The nanobody covered a surface of a bacterial ammonia monooxygenase, possibly a single domain of it, where several strands and their flanking loops presented aromatic side chains, cysteines and exposed backbone. Every structure and every shift in binding described here came from calculation, and none from experiment.

Target sequence: MPKFSAVELSKIEDRKGMAFQCPGCGCAHFVQINPKFSPCWQFNGDVERPTVSPSILVKTRWADEHKVCHSFVKDGQIQFLGDCTHALAGKTVEIPDWED

Starting nanobody (VHH): DVQLVESGGGLVQPGGSLRLSCAASGFTFRYYIMGWFRQAPGKEREFIGAITYYKGYRFYAVSVKGRFTISRDNSKNTLYLQMNSLRPEDTAVYYCAAGLLLADSLENERYWGQGTLVTVSS

Predicted structure:
């Protein structure tokens, strides 16, 4: 089963990218892979064992708390850096398959 | 086209309960954090809470924690807000929201419903 899914972000200038379920955040994260747009990630094309570069940084603010999810994705696994604000900071785990 | 349609608002006495629903369509529900916001007259829109798709992680504003419960039924593309122990200061228009968390340098996307009025008054 795939870990990465191709998506079109219709509200962001019809950009296209890859989505995955982040086990640290519980949210879907998106990386843009079309070099015509910025920023752009390199993707190995393998939706079952994805590798992207460079790192993925998602920052947001919930109820006056800053949330950080910072990771590397390699060979279907996600390595969370220590600056993550969630419970998997510093850990490497499998990216979940897209299930319903 | 994206639609978020809230329902379940109304008049309720202090201490009472209401359950709000939000029917979502026009987008891939599992990509989105779903949340509730409210806006009282003359005030800015206030975050109430949110729920993630994967594992259903829930987040609440301090003002409602312990009284409000967010849930989602992913098979029906529906978000719920159970409101208990309601107070007059909970009086507001309640908005359903769908949010997308994007990687670095991409702007977050957010969609809003039209709102449902909740009045807490004796």
């Amino acid at each position: 089963m795939p870990k990465f899914s191709a998506v079109e972000l219709s509200k962001i200038e019809d950009r296209k990218g890859m989505a995955f379920q982040c086990p640290g955040c519980g949210c879907a994260h998106f990386v843009q892979i079309n070099p015509k747009f910025s920023p752009c990630w390199q993707f190995n094309g393998d939706v079952e064992r994805p590798t992207v570069s460079p790192s993925i940084l998602v920052k947001t603010r919930w109820a006056d708390e800053h949330k950080v999810c910072h990771s590397f994705v390699k060979d279907g696994q996600i390595q969370f850096l220590g600056d993550c604000t969630h419970a998997l900071a510093g850990k490497t785990v499998e990216i979940p398959d897209w299930e319903d | 086209d994206v639609q978020l349609v809230e329902s379940g608002g109304g008049l309720v006495q202090p201490g009472g309960s209401l359950r709000l629903s939000c029917a979502a369509s026009g987008f891939t529900f599992r990509y989105y954090i779903m949340g509730w916001f409210r806006q009282a007259p003359g005030k800015e829109r206030e975050f109430i809470g949110a729920i993630t798709y994967y594992k259903g992680y829930r987040f609440y504003a301090v003002s409602v924690k312990g009284r409000f419960t967010i849930s989602r039924d992913n098979s029906k593309n529906t978000l719920y807000l159970q409101m208990n122990s309601l107070r007059p200061e909970d009086t507001a228009v309640y908005y359903c929201a769908a949010g997308l968390l994007l990687a670095d340098s991409l702007e977050n996307e957010r969609y809003w419903g039209q709102g449902t009025l909740v009045t807490v008054s004796s």

Residues were numbered sequentially along each chain, not by an antibody scheme. In the starting model, CDR1 reached target Trp98, Phe30 and Trp62, while CDR2 lay over the stretch from target Gln21 to Cys27. CDR3 formed backbone hydrogen bonds with target Phe30 and Leu57, and the binder's framework residue Phe47 rested against target Trp62 and Ala63.

Tyr31Leu, in CDR1, was predicted to improve binding over the starting design. The tyrosine had spread across target Val7, Ala28, Phe30 and Trp98, whereas leucine kept only Trp98. Binder Arg30 gained a hydrogen bond to the backbone of that tryptophan, while binder Leu100 and Ala103 lost contact with target Phe30. A smaller nonpolar side chain may have let CDR1 settle more comfortably. This variant became the current lead.

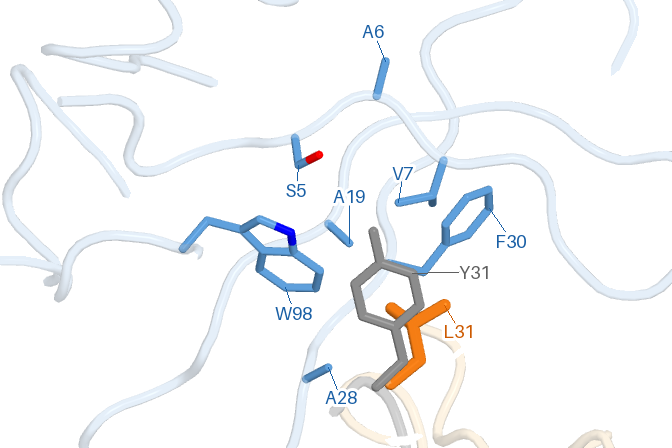
Tyr31Leu is shown with the old side chain in gray, the new one in orange, and target residues including Val7, Ala28, Phe30 and Trp98 in blue. These views use one predicted model apiece and draw its polar contacts as dashes; a bond that most other predictions lack is treated as absent in the text.

Leu31Asn brought a large predicted loss against the current lead. Where leucine had rested on target Trp98, asparagine only grazed it and the nearby Val7, Ala28 and Phe30. Despite gains elsewhere, binder Arg30 lost its backbone hydrogen bond to target Gln21 and its packing against Trp98. An amide probably gave up water here without finding a polar partner in return.

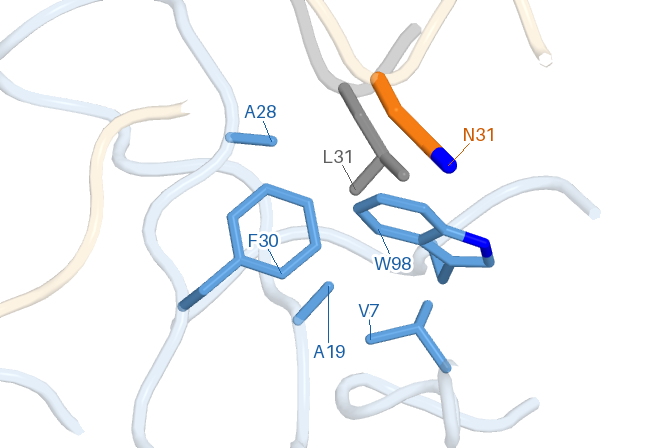
Leu31Asn is shown beside target Val7, Ala28, Phe30 and Trp98.

Leu31Ile was disfavored by the calculation. Isoleucine retained target Trp98 and added Ala28, and binder Glu109 reached target Leu9, although binder Thr52 left target Cys27. The contacts alone did not explain the loss. Isoleucine branches closer to the backbone than leucine, a shape that may have suited this loop less well.

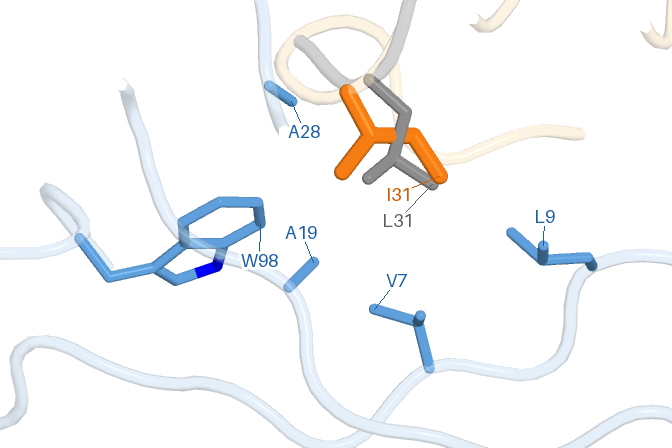
Leu31Ile is shown with target Val7, Leu9, Ala28 and Trp98.

With Leu31Tyr, Leu101Asn and Asp104Gly together, the modelled interface deteriorated. Tyrosine again reached target Val7 and Phe30. In CDR3, Asn101 kept target Val58, lost Cys27 and made hydrogen bonds to Thr60 and the Phe30 backbone. Gly104 preserved the backbone pairing with target Leu57 but lacked the aspartate's additional hydrogen bond there and its contact with target Trp41. Reversing the earlier change at position 31 plausibly contributed, but the effects could not be separated.

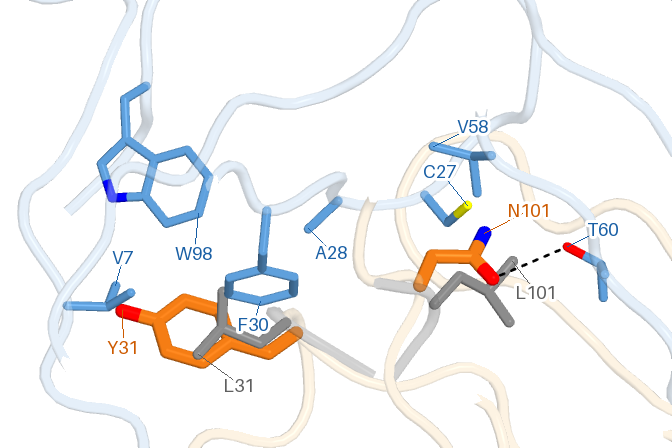
Leu101Asn and Leu31Tyr are shown among target Val7, Cys27, Phe30, Val58, Thr60 and Trp98.

The combination of Leu31Val, Tyr32Asn and Glu109Tyr was predicted to be severely damaging. The shorter valine scarcely reached target Trp98, and Asn32 lost the tyrosine's faint contact with target Ser10. Replacing Glu109 removed a like charge near target Glu13, but also a hydrogen bond to Ser10. The nanobody moved on the surface, gaining contacts around target Trp62 and Ala63 while losing hydrogen bonds to the backbones of Trp98 and Pro23.

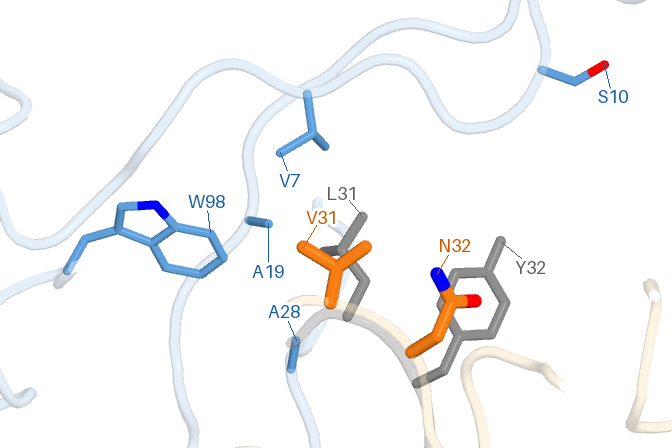
Leu31Val and Tyr32Asn are shown near target Val7, Ser10, Ala28 and Trp98.

Arg30Leu, Ala98Trp and Arg110Val were strongly disfavored in the calculation. Leu30 lay against target Trp98 and Asp100, but the arginine's hydrogen bonds to target Gln21 and Trp98 were gone. The binder's new tryptophan found no lasting partner, and Val110 only brushed target Trp62, against which the longer arginine had rested. Lost polar contacts and poorly accommodated bulk could both have mattered.

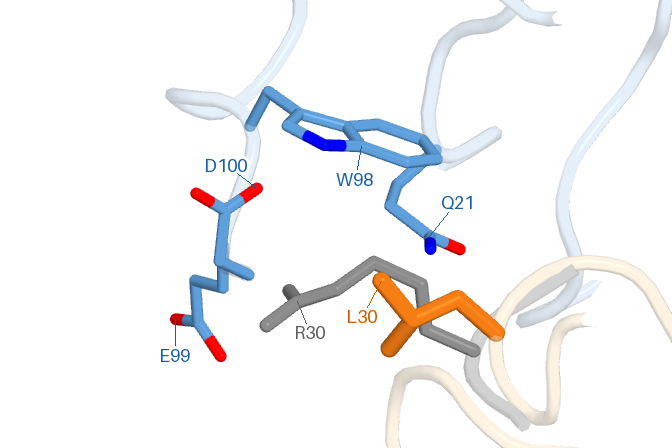
Arg30Leu is shown with target Gln21, Trp98, Glu99 and Asp100.

Ile33Leu with Leu101Gln gave a predicted gain. Leu33 touched target Cys27 and Trp62 just as isoleucine had, while Gln101 kept Cys27 but released target Val58 and Thr60. Binder Ala97 came against target Trp62, binder Thr52 left target Cys27, and binder Asp104 left target Trp41. A better fit around Trp62 was possible, though the contacts offered no clear explanation. Both changes joined Leu31 in the current lead.

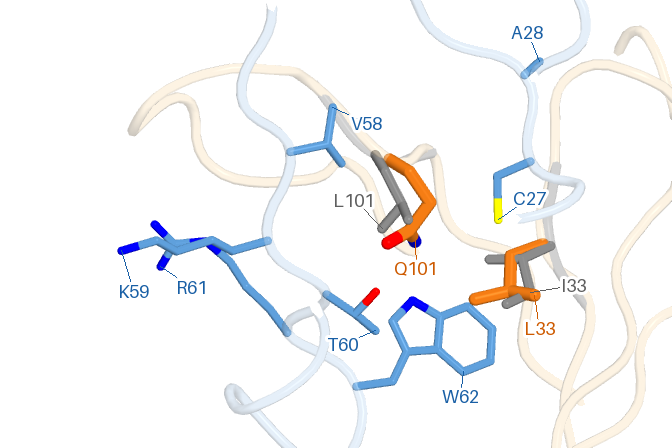
Leu101Gln and Ile33Leu are shown against target Cys27, Val58, Thr60 and Trp62.

Leu100Ile, Gln101Leu and Leu102Ile left predicted binding about the same. Both isoleucines drew back from target Leu9, whereas the restored Leu101 gained target Val58 and a backbone hydrogen bond with Phe30. CDR2 gained hydrogen bonds to target Gly26 and lost one to Pro23. These exchanges appeared to cancel, and the current lead was retained.

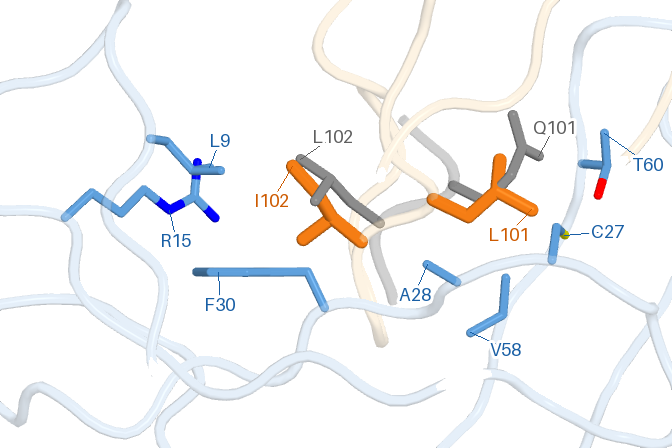
Gln101Leu and Leu102Ile are shown with target Leu9, Cys27, Phe30 and Val58.

Met34Tyr, Tyr54His and Ala98Trp were predicted to impair binding greatly. The variant could not be placed reliably on the target, so its contacts were unknown. Binder Tyr54 had nestled among target Gln21, Pro23, Gly26 and Pro96, pairing its backbone with Gly26, while binder Met34 and Ala98 had only skimmed target Trp62. Histidine may have filled the tyrosine's site poorly, or the added rings may have crowded the nanobody's own fold.

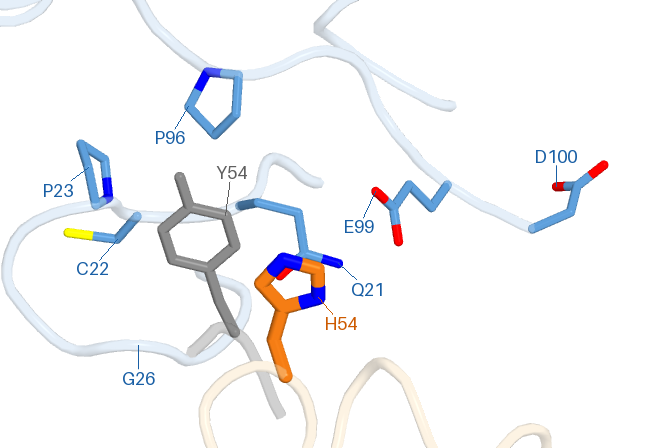
Tyr54His is shown with target Gln21, Pro23, Gly26 and Pro96.

Leu106Glu, in CDR3, was predicted to be advantageous. Leucine had leaned on target Pro39, but glutamate had no persistent partner. Elsewhere, binder Gln101 gained target Val58 and Lys59, and binder Asp104 recovered target Trp41, while binder Leu31 slipped away from target Val7 and Trp98. Any benefit was probably indirect, with a water-facing charge letting the rest of CDR3 sit better. The change was carried into the current lead.

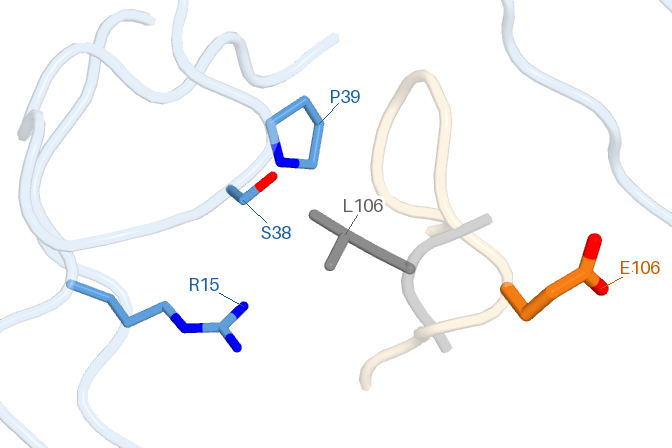
Leu106Glu is shown near target Arg15, Ser38 and Pro39.

Leu102Ser, Ala103Arg and Arg110Trp made the modelled interface deteriorate sharply. Serine lost the leucine's light contacts with target Leu9, Arg15 and Phe30. Arg103 still met target Trp41 and Trp110 still met target Trp62, but the nanobody was displaced, and its Phe37 and Ala97 came away from Trp62. The larger side chains may have kept their partners at the expense of the surrounding fit.

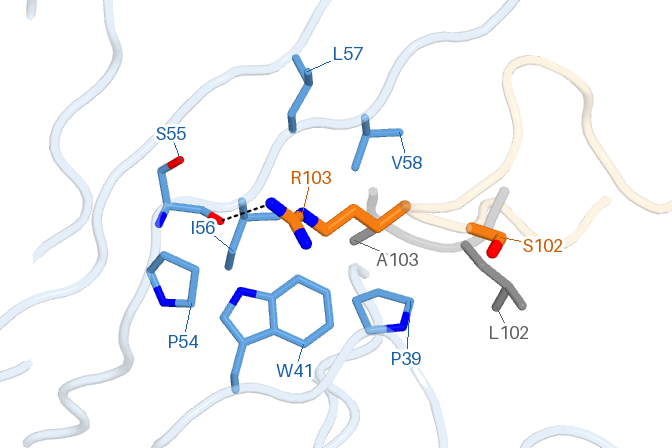
Ala103Arg and Leu102Ser are shown beside target Pro39, Trp41 and the stretch from Pro54 to Val58.

Lys55Leu, in CDR2, was predicted to be tolerated, with no clear gain or loss. Lysine had made no regular contact, and leucine merely brushed target Pro23. Binder Thr52 replaced Leu33 against target Cys27, and binder Leu100 gained target Phe30. The position seemed peripheral, and the change was not kept.

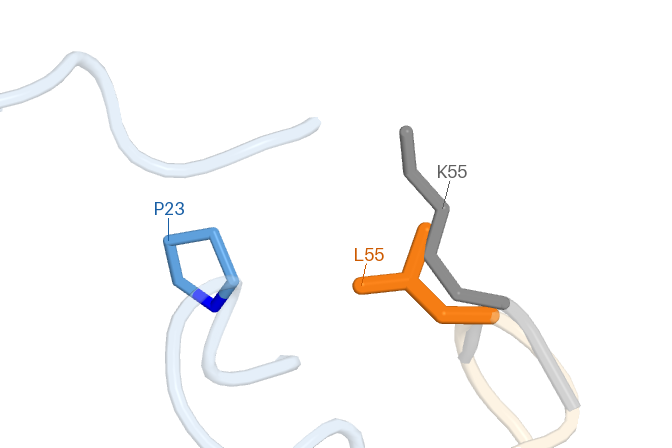
Lys55Leu is shown next to target Pro23.

Gly35Trp produced a large predicted loss. Glycine had been only marginally in contact with target Trp62, and the new ring pressed directly against it. Binder Phe59 also reached Trp62, but binder Phe37, Phe47 and Ala97 all lost it. The absence of a side chain at position 35 probably left room for the target's tryptophan to sit among those residues.

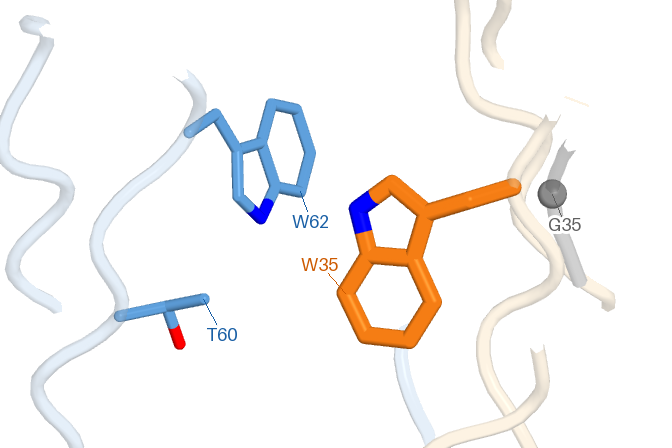
Gly35Trp is shown with target Thr60 and Trp62.

Leu33Lys was essentially neutral in the calculation. Lysine preserved the contacts with target Cys27 and Trp62, presumably because its long hydrocarbon stem could stand in for leucine. Additional contacts, including a backbone hydrogen bond from binder Arg110 to target Lys11, brought no net predicted benefit. The current lead kept Leu33.

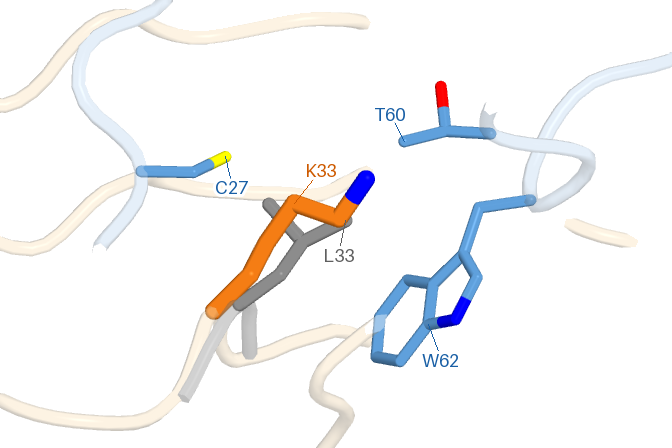
Leu33Lys is shown beside target Cys27, Thr60 and Trp62.

Together, Leu33Phe, Ala50Ser and Asp104Ile were predicted to be highly damaging. Phenylalanine retained target Cys27 and Trp62, but the more polar Ser50 lost the alanine's contact with Trp62. Ile104 kept target Pro39, Trp41 and the backbone pairing with Leu57, while losing the aspartate's packing and additional hydrogen bond at Leu57. Asp104Gly had removed that same bond, suggesting a role for the aspartate, although neither variant isolated it.

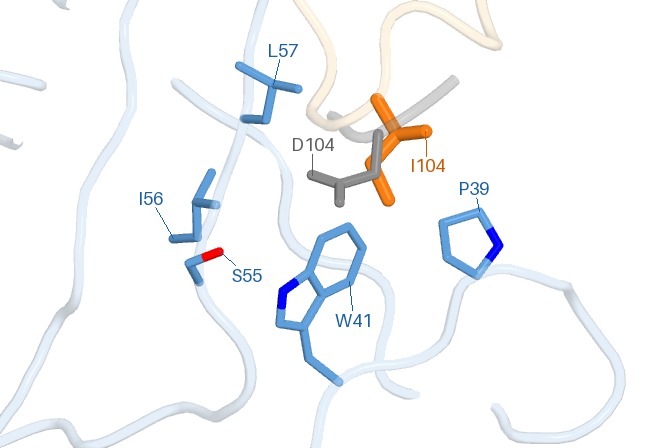
Asp104Ile is shown against target Pro39, Trp41, Ser55, Ile56 and Leu57.

Leu33Ile with Glu107Asp was predicted to impair binding severely. Isoleucine held target Trp62 but lost Cys27, and Asp107 no longer made the glutamate's salt bridge to target Arg15. Aspartate carries the same charge on a chain one carbon shorter, so insufficient reach was a plausible cause, alongside the altered branching at position 33.

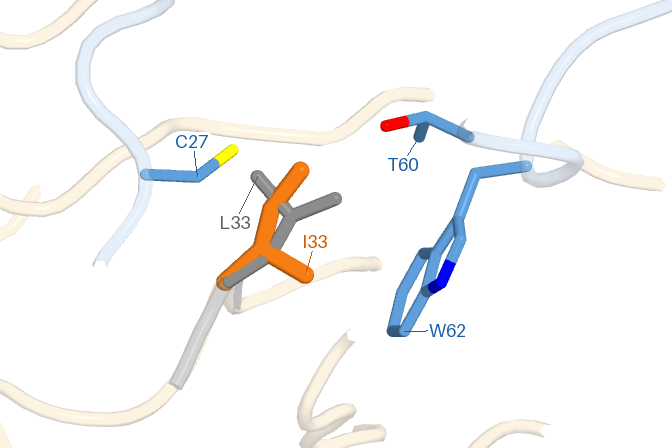
Leu33Ile is shown with target Cys27, Thr60 and Trp62.

Glu109Val led to a predicted loss. Glutamate had lain along target Leu9 and Lys11, whereas valine met target Trp62 instead. Binder Glu107 lost its salt bridge to target Arg15, and binder Asp104 lost a hydrogen bond to the backbone of target Leu57. The glutamate may have helped hold CDR3 in an arrangement that supported those neighbors.

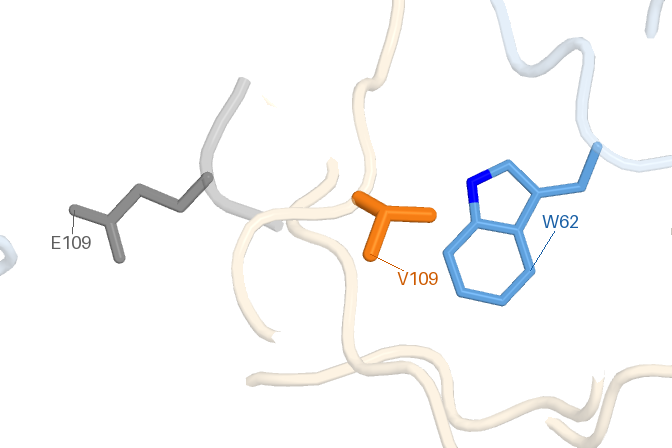
Glu109Val is shown near target Trp62, with the old binder superimposed on the new pose.

Arg30Lys, Gln101His and Arg110Met were favored by the calculation. Lys30 kept the hydrogen bonds to target Gln21 and Trp98 and still lay against the tryptophan, giving up only Glu99. His101 exchanged target Val58 and Lys59 for Thr60 and Trp62, with a hydrogen bond to the latter. Met110 stayed on Trp62 and added a backbone hydrogen bond to target Lys11. Fuller enclosure of Trp62 was a reasonable interpretation, though no change could be credited alone. All three were kept.

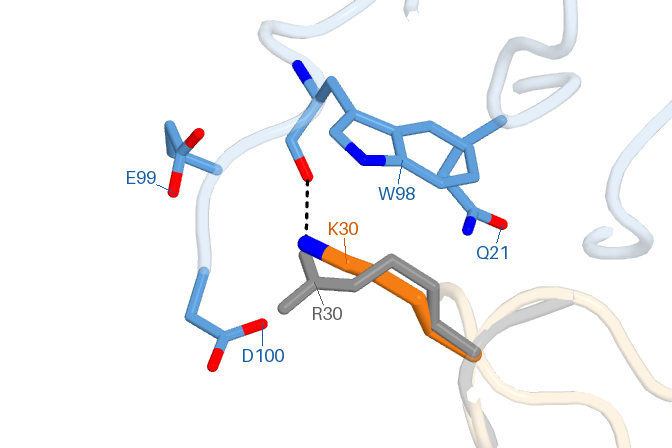
Arg30Lys is shown with target Gln21, Trp98, Glu99 and Asp100.

That variant was the best overall, with a confidently modelled interface and a large predicted gain over the start. It differed from the starting nanobody by Arg30Lys, Tyr31Leu, Ile33Leu, Leu101His, Leu106Glu and Arg110Met.

Final nanobody: DVQLVESGGGLVQPGGSLRLSCAASGFTFKLYLMGWFRQAPGKEREFIGAITYYKGYRFYAVSVKGRFTISRDNSKNTLYLQMNSLRPEDTAVYYCAAGLHLADSEENEMYWGQGTLVTVSS

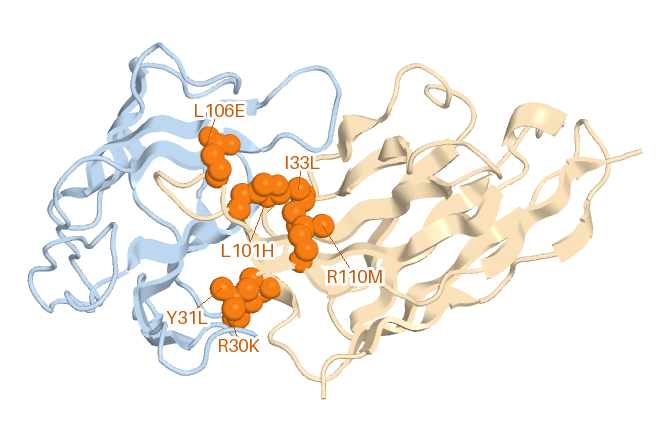
The whole final complex is shown with the target in pale blue, the binder in pale orange and the side chains that differ from the start as orange spheres.

Taken together, the predictions favored a binder that surrounded target Trp62 while leaving it room. Binder Leu33, Phe37, Phe47, Ala50, Ala97, His101 and Met110 supplied a largely nonpolar lining, and Gly35 appeared to keep the space open. Position 33 accepted either leucine or lysine. At position 101, histidine offered both packing and a hydrogen bond, though it was tested only in combination.

Around target Gln21 and Trp98, the favored designs carried a long basic residue at binder position 30 and tyrosine at 54, whose backbone paired with target Gly26. At binder position 31, leucine was preferred to tyrosine, isoleucine and asparagine, even though it had no firm target contact in the final model. Along CDR3, the predictions favored keeping Asp104 against target Trp41 and the Leu57 backbone, Glu107 within reach of target Arg15, and Glu109 beside target Ser10 and Lys11. Nonpolar binder residues at 100 and 102 covered target Phe30, while position 106 did better with glutamate than with leucine.

The calculations argued against bulk at binder position 35, a small polar residue at 31 and valine at 109. Less directly, because the evidence came from combined changes, they also disfavored large side chains at binder positions 98 and 103, removal of the aspartate at 104 and a shorter acid at 107.